Interviewer: The target is a lipocalin/cytosolic fatty-acid binding domain-containing protein from Brachionus.

Target sequence: MASELLGTWILEQSENINEYFKQLGMAANRRKVAVTIKPSVVISKSDDDLWCIAIDMKSKGTETVFRVGNEVDSSNELKYVFDIRFYFDSRKRCRSVFHFENPNKLIQKMHFIDTEESQVIIREITTDGNLLETMEMNGVQATRLFKRA

Starting antibody Fv, numbered sequentially along each chain: VH: DVQLQESGPSLVKPSQTLSLTCSVTGDSVTKNRSSWIRKFPGNRLEYMGYVKEDGSTYYNPSLKSRISITRDTSKNQYYLDLNSVTTEDTATYYCANGGGRYWGQGTLVTVSA VL: DIVLTQSPATLSVTPGNSVSLSCRASQSVYFLLHWYQQKSHESPRLLIKYAKTLLSGIPSRFSGSGSGTDFTLSINSVETEDFGMYFCQQGYKNPPTFGGGTKLEIK

A model of the two together, with the target as the first chain:
């Protein structure tokens, strides 16, 4: 059974993104720029169950390639969030493990190596066939709604 | 401009199958999810189910195996069949699409002996 | 199923005054809450999508707020054409569900 998560997704609406970026350690001047970016997401899978989540931030992009249940380096997901106007002396390294709660709900658990902090990213399909992405860190939750391209 | 129109019987006897047609103009029935919603006496709305762009369906579990939603892309129509009706199925039936932007006018179906 | 509870059941208002209608969800629906108006003998009309996004052609006196479990539809300076039923609907989890409605009537 194919997951409805597969495909190309265009940002429709966001909530509380500025406060979430603050939890990630992003400075206020960078958050002003970052919250204006409207990413697109491509979720794909190979025939041998290798998954890819590609996030396009206009002229920049990141890919996270994973097998369900395996720990992977996900530090690259943060590179494009922090690369714009990088002025603070902190490094963010993280690893992720992905698992499905059901075929249409993918949970990414992230662990920040240097700070021992963690966050959860949940990607799931809504009743309208849209992609809802929830991101939670330190009790702060942000959401993004994407529609299929 | 997208328009939806329900058609079908206004009176159905208990135990029979209620069958309705939604005719769509101004857009393809395959472009968006195509839904059936009903409104009971007393203003309670119930989302019955939908057919997706790819032809697969979702049905409200409250209707179990009594409901079938199908479509005919050559006629640009989609259909509701509700089996084994009782007087509790008396309602105004709406077809809708566009994520709730477009609705038919509604058709009252009375289930009565 | 996610239960949506609308209050009050009936709201009487003199045209020109402002009102707020409440919708409360039994669990979080994030911002995936929509508002419909239905006048007598008419089909539902989508007013607000995703808690606060006003549909094209809907008067600016309508606005929506809230997220999670508590949502509000506000009508600033009610006009006579605004009387009728108002329903909220969640689009987060199947089956989609509607609230029981609020009747807005002339005082």

Designer: All structures and outcomes here are computed predictions, not experimental measurements.

Interviewer: What does VL Y92F do? The tyrosine touches target Leu132 and Glu124, hydrogen-bonds to that glutamate, and makes a backbone hydrogen bond with target Thr127.

Designer: It ranks worse than the starting design, which remains the parent sequence. Phenylalanine still rests against Glu124 and Leu132, but the hydrogen bonds disappear. The missing hydroxyl probably matters, since a plain ring has no good donor to offer a carboxylate.

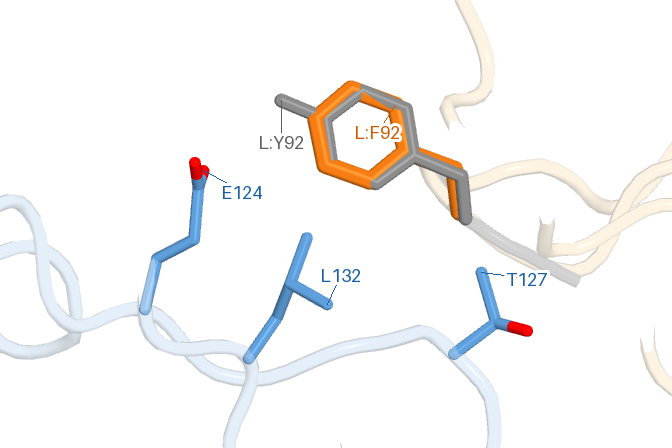
VL Y92F near target Glu124, Thr127 and Leu132, with the old side chain gray, the new one orange and target residues blue. These views use one predicted model apiece and draw its polar contacts as dashes; a bond that most other predictions lack is treated as absent in the text.

Interviewer: How about VL H34G, where the histidine only grazes target Asp128?

Designer: It is predicted to be tolerated, without gain, and is not kept. Glycine makes no lasting contact. VL Lys49 gains a salt bridge to target Glu12, while VL Tyr50 loses hydrogen bonds to target Gln13 and Asn130, changes that may offset each other.

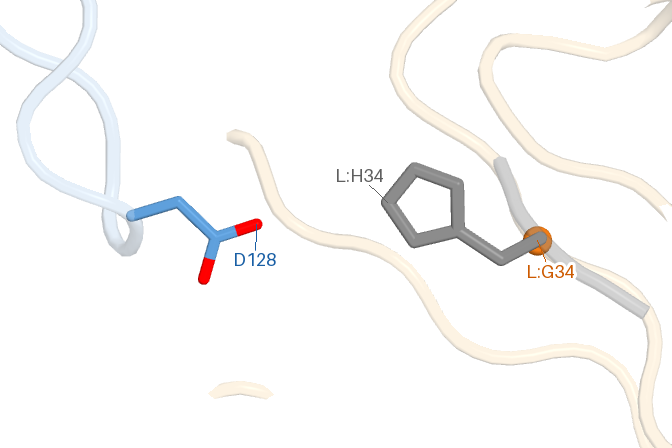
VL H34G beside target Asp128.

Interviewer: VL Phe31 lies against target Gln13, Glu15, Thr143 and Leu145. What happens with F31L?

Designer: The variant is a far poorer predicted binder. Leucine retains only the Glu15 contact. A broad, flat ring seems able to span these strand residues in a way that a smaller, branched side chain cannot.

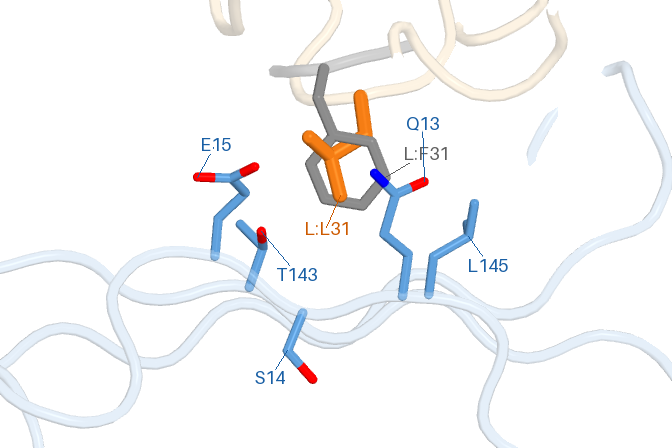
VL F31L with target Gln13, Ser14, Glu15, Thr143 and Leu145.

Interviewer: And VL L32D? That leucine nestles against target Thr126, Leu132 and Leu145.

Designer: It scores far below the parent sequence, and the complex cannot be modelled reliably. I have no new contacts to read, but burying a carboxylate against leucines would likely be costly, especially with target Asp128 nearby.

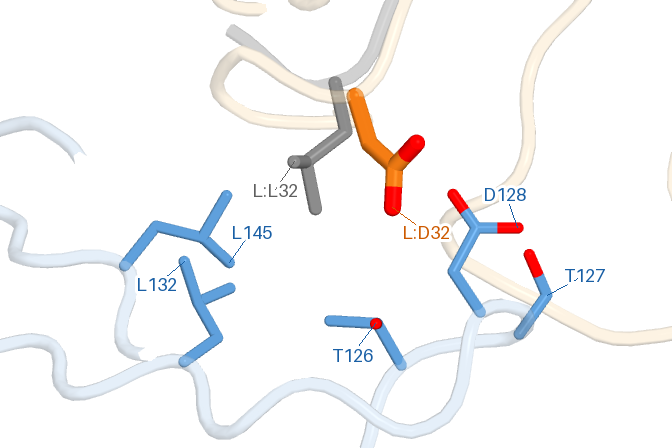
VL L32D laid onto the earlier design's pose, with target Thr126, Thr127, Asp128, Leu132 and Leu145.

Interviewer: VL Gly91 hydrogen-bonds to target Thr127 through its backbone. How does G91Q fare?

Designer: It underperforms in silico, so glycine stays. Glutamine preserves those bonds and adds contact with target Asp128. The contacts don't explain the decline, though they show that touching more of the target need not help.

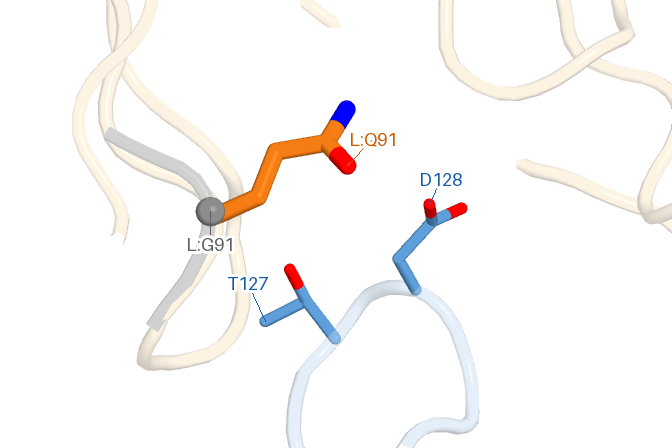
VL G91Q near target Thr127 and Asp128.

Interviewer: What about VL Y30H? The tyrosine covers target Leu132, Thr134 and Thr143.

Designer: It ranks level with the parent sequence and is set aside. Histidine touches only Leu132. Target Glu15 also trades its salt bridge with VL Lys52 for a hydrogen bond with VL Ser67. The tyrosine's reach to the threonines appears dispensable.

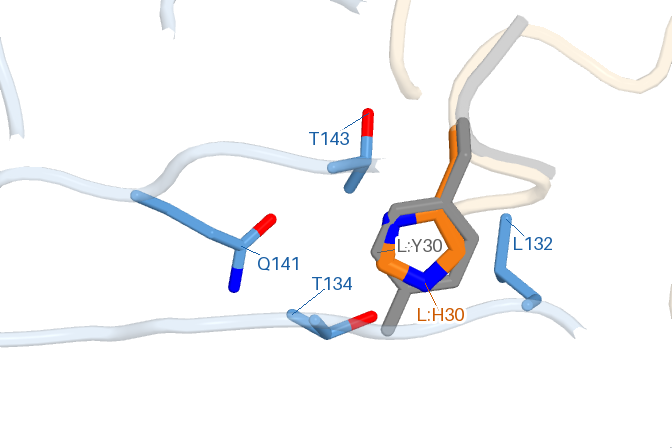
VL Y30H with target Leu132, Thr134, Gln141 and Thr143.

Interviewer: Suppose VH K31S, VH S34W and VL G91V come together. Neither VH residue has a persistent target contact, and the glycine has its backbone bonds to Thr127.

Designer: The combination is predicted to be neutral, and none of it is adopted. The VH positions still don't engage the target, and valine keeps the backbone bonds. VL Phe31 gains contact with target Ser14, VL Lys49 pairs with target Glu12, and VL Tyr50 hydrogen-bonds to target Asp128. I can't separate the mutations' individual effects.

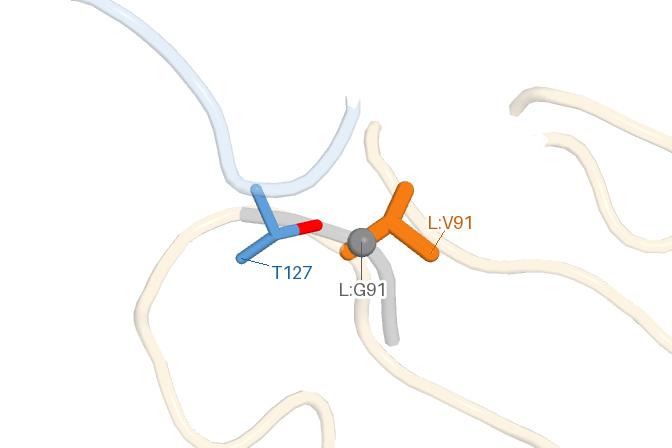
VL G91V beside target Thr127.

Interviewer: And VL G91L alone, replacing the same backbone-bonded glycine?

Designer: That outperforms in silico and becomes the parent sequence. The Thr127 bonds persist. VL Lys49 gains the Glu12 salt bridge, VL Tyr50 bonds to Asp128, and target Glu15 switches from VL Lys52 to VL Ser67. The benefit may be indirect, but similar contacts appear in neutral variants, so the cause is uncertain.

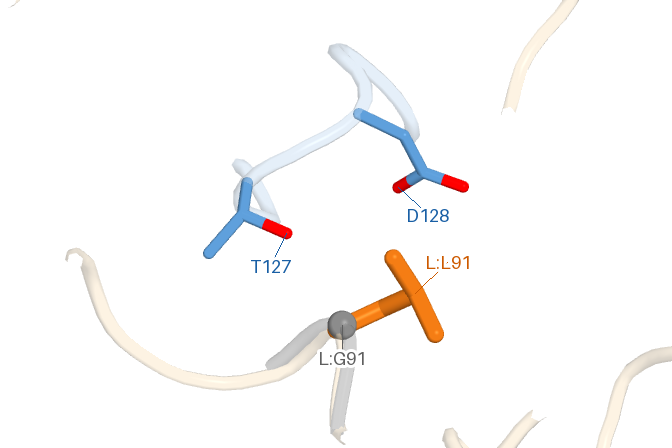
VL G91L near target Thr127 and Asp128.

Interviewer: What if that leucine, with its backbone bonds to Thr127, becomes serine in VL L91S?

Designer: The ranking hardly moves, and leucine stays. Serine makes the same backbone bonds. VL Lys49 shifts from target Glu12 to Asp128, and VL Tyr50 loses its bond to Asp128. Since a small polar residue does about as well, hydrophobic bulk is unlikely to explain leucine's advantage.

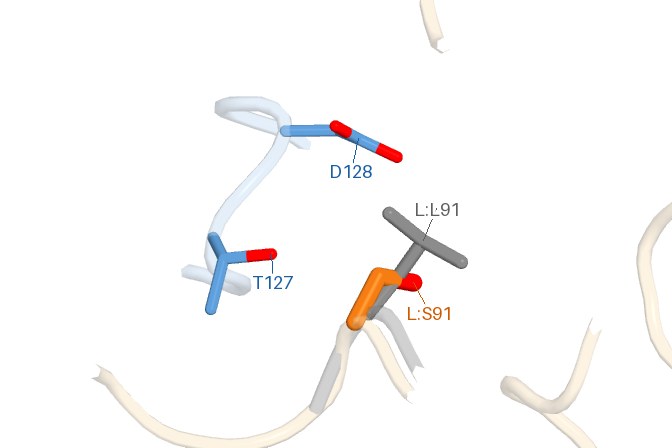
VL L91S near target Thr127 and Asp128.

Interviewer: VL Thr53 hydrogen-bonds to target Gln13. What is the effect of T53N?

Designer: It scores on a par with the parent sequence, which keeps threonine. Asparagine also bonds to Gln13, so either small polar side chain seems able to do the job.

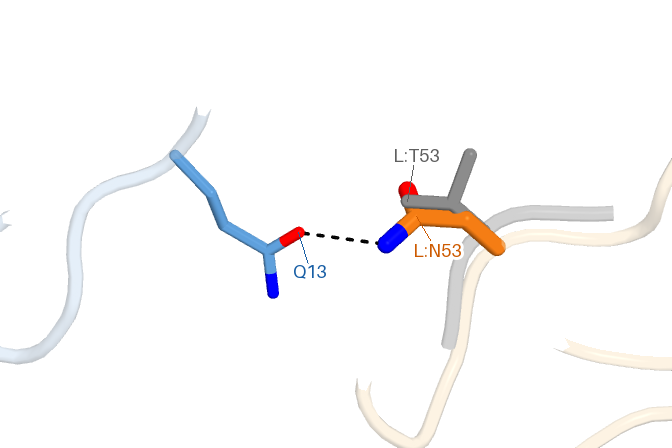
VL T53N beside target Gln13.

Interviewer: Take VH K52Y, VL L32Y and VL K52Y together. VH Lys52 forms a salt bridge with target Glu4, VL Leu32 sits against target Thr126, Leu132 and Leu145, and VL Lys52 currently has no stable partner.

Designer: This variant ranks far worse, and the antibody is modelled in a different pose. VH Tyr52 meets target Asp48, VL Tyr32 contacts target Ser44, Lys45, Ser46, Leu50 and Cys52, and VL Tyr52 lies by target Gly61 and Glu63. Crowding at VL position 32 and loss of the salt bridge could both disfavor the original site, but no single mutation can be blamed.

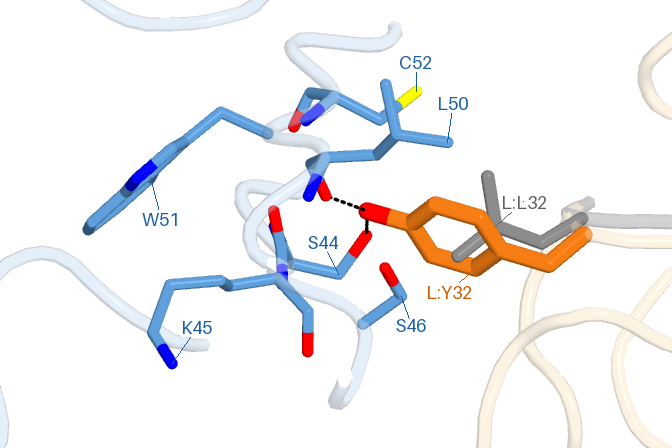
VL L32Y with the old binder laid onto the new pose, showing target Ser44, Lys45, Ser46, Leu50, Trp51 and Cys52.

Interviewer: What about VH R33Y with VL Y30S and VL F31Y? The arginine forms a salt bridge with target Glu4, bonds to the Thr127 backbone and touches Asp128. VL Tyr30 covers target Leu132, Thr134 and Thr143, while VL Phe31 spans Gln13, Ser14, Glu15 and Leu145.

Designer: Together they are predicted to be severely damaging, and no trustworthy pose emerges. They remove a positive charge beside acidic residues and alter the aromatic cover over the strands. Either could contribute.

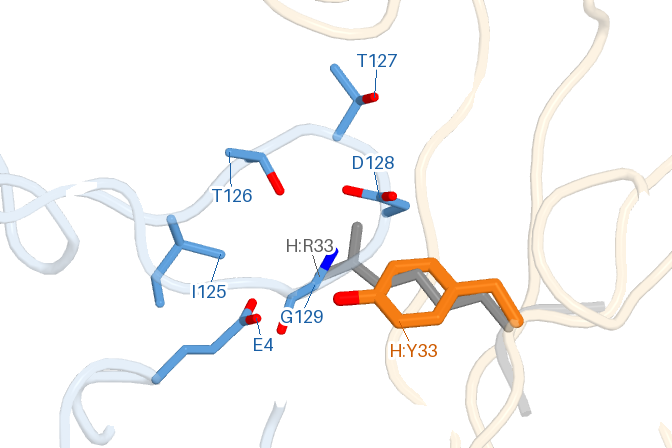
VH R33Y laid onto the earlier design's pose, with target Glu4, Ile125, Thr126, Thr127, Asp128 and Gly129.

Interviewer: How does VH K52Y behave alone, given the lysine's contact and salt bridge with target Glu4?

Designer: It is a poorer predicted binder, so lysine stays. Tyrosine merely brushes Glu4, suggesting that the charge pairing is useful. The drop is smaller than with all three tyrosines, so the VL mutations probably add to that variant's loss.

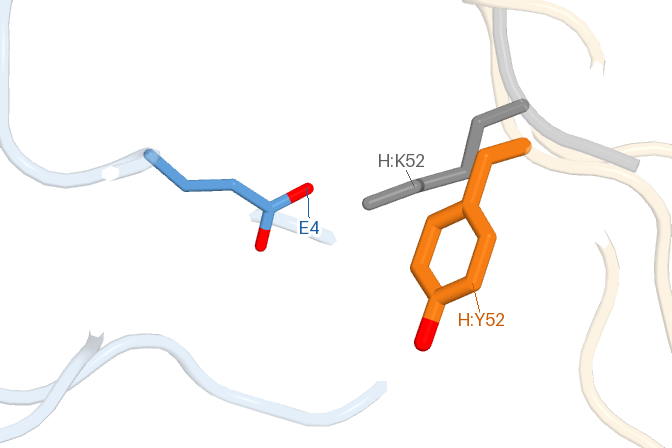
VH K52Y beside target Glu4.

Interviewer: VL Asn94 rests against target Thr127. What does N94H bring?

Designer: It scores above the parent sequence and is carried forward. Histidine touches the same threonine and finds no new partner. Its ring may fit that loop more snugly, though the contacts alone don't establish why it helps.

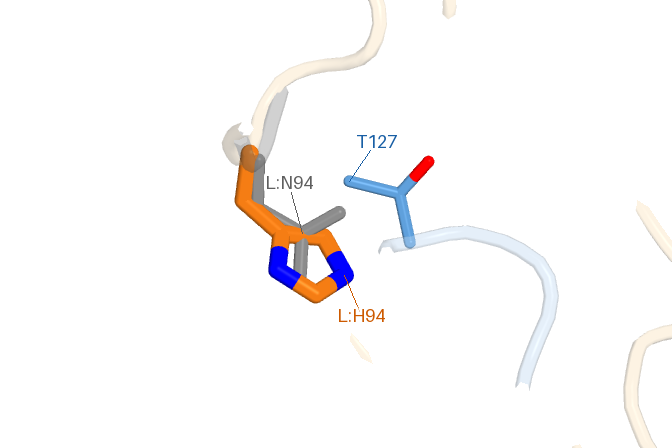
VL N94H beside target Thr127.

Interviewer: And VL F31A? The ring now lies across target Gln13, Ser14, Glu15, Thr143 and Leu145.

Designer: It underperforms badly in silico. Alanine keeps only Glu15, while VL Tyr30 loses target Thr134 and VL Ser67 loses its bond to Glu15. As with leucine, a smaller side chain apparently leaves this surface uncovered. Phenylalanine stays.

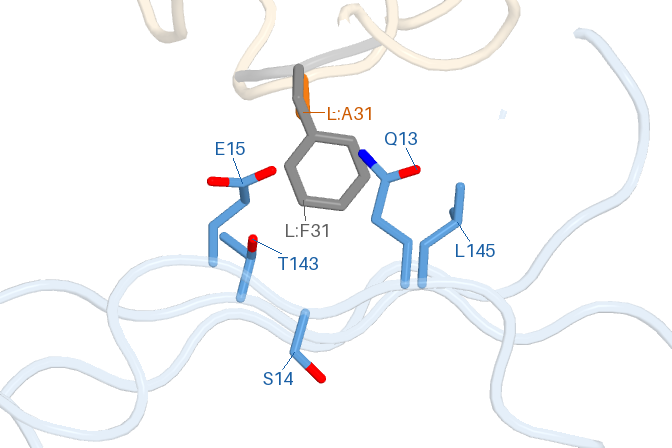
VL F31A with target Gln13, Ser14, Glu15, Thr143 and Leu145.

Interviewer: Consider VH S34W, VH G98A and VL L32V. The serine and glycine have no consistent target contact, and the leucine touches target Thr126, Leu132 and Leu145.

Designer: The set is predicted to be advantageous, and all three enter the parent sequence. VH Ala98 now touches target Asp128, while VH Trp34 makes no lasting target contact. VL Val32 keeps Thr126 and Leu132 but gives up Leu145, and VL Tyr30 moves from target Thr143 to Gln141. Alanine may fill a small gap while valine preserves nonpolar packing, but the credit belongs to the group.

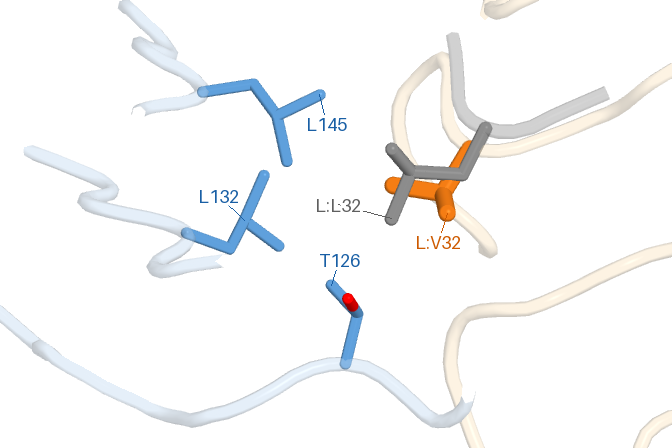
VL L32V with target Thr126, Leu132 and Leu145.

Interviewer: What happens with VL Y50N? The tyrosine touches target Glu12 and Leu145, hydrogen-bonds to Asp128 and Asn130, and bonds through its backbone to Gln13.

Designer: It ranks about the same and is not adopted. Asparagine retains only the backbone bond to Gln13. The ring and hydroxyl seem to contribute less than their contacts would suggest.

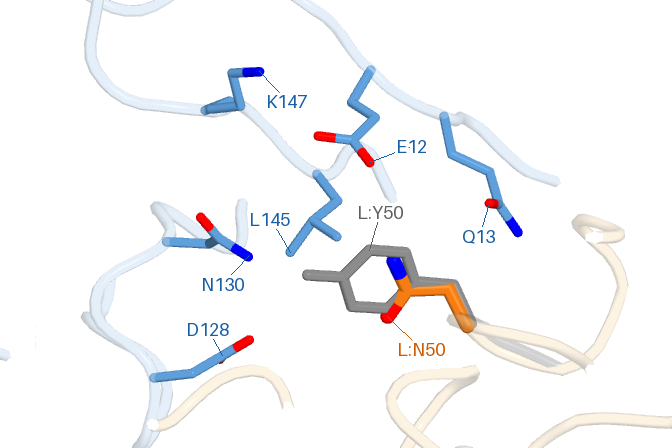
VL Y50N with target Glu12, Gln13, Asp128, Asn130, Leu145 and Lys147.

Interviewer: Which design comes out best overall?

Designer: The one carrying VH S34W and G98A with VL L32V, G91L and N94H. It ranks far better than the start, and its interface is predicted with confidence.

Its sequence is: VH: DVQLQESGPSLVKPSQTLSLTCSVTGDSVTKNRWSWIRKFPGNRLEYMGYVKEDGSTYYNPSLKSRISITRDTSKNQYYLDLNSVTTEDTATYYCANAGGRYWGQGTLVTVSA VL: DIVLTQSPATLSVTPGNSVSLSCRASQSVYFVLHWYQQKSHESPRLLIKYAKTLLSGIPSRFSGSGSGTDFTLSINSVETEDFGMYFCQQLYKHPPTFGGGTKLEIK

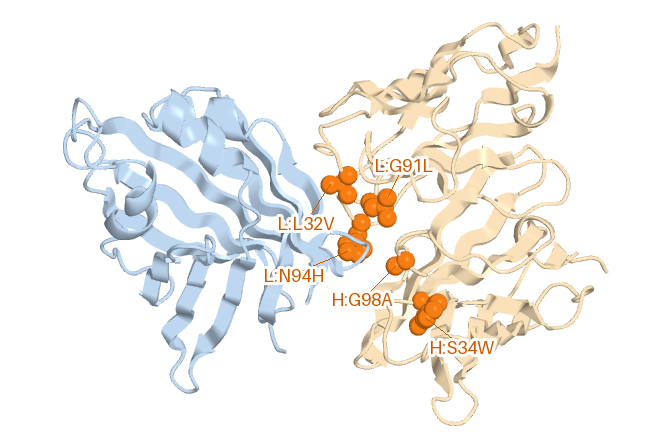
The whole final complex, with the target pale blue, the binder pale orange and side chains that differ from the start as orange spheres.

Interviewer: So what does this target want from a binder?

Designer: The predictions favor nonpolar cover over its strands and polar partners for its acidic residues. VL Phe31 supplies a broad aromatic ring across target Gln13 to Glu15, Thr143 and Leu145. VL position 32 suits an aliphatic residue, leucine or valine, against target Thr126 and Leu132. VL Tyr92 offers a hydroxyl to target Glu124. VH Lys52 and VH Arg33 bring positive charge to target Glu4, although only the lysine is tested alone.

At the target's Thr127 and Asp128 loop, the predictions favor leucine or serine at VL position 91, with its backbone bonds intact, and histidine at VL position 94. VH Ala98 also fits there as part of a favorable combination. VL positions 30, 34, 50 and 53 look more forgiving.

The changes to avoid are shrinking VL Phe31, putting an acid at VL position 32 or glutamine at VL position 91, removing the VL Tyr92 hydroxyl, and giving up the charge on VH Lys52. Tyrosine at VL position 32 is also suspect, though it appears only alongside other mutations.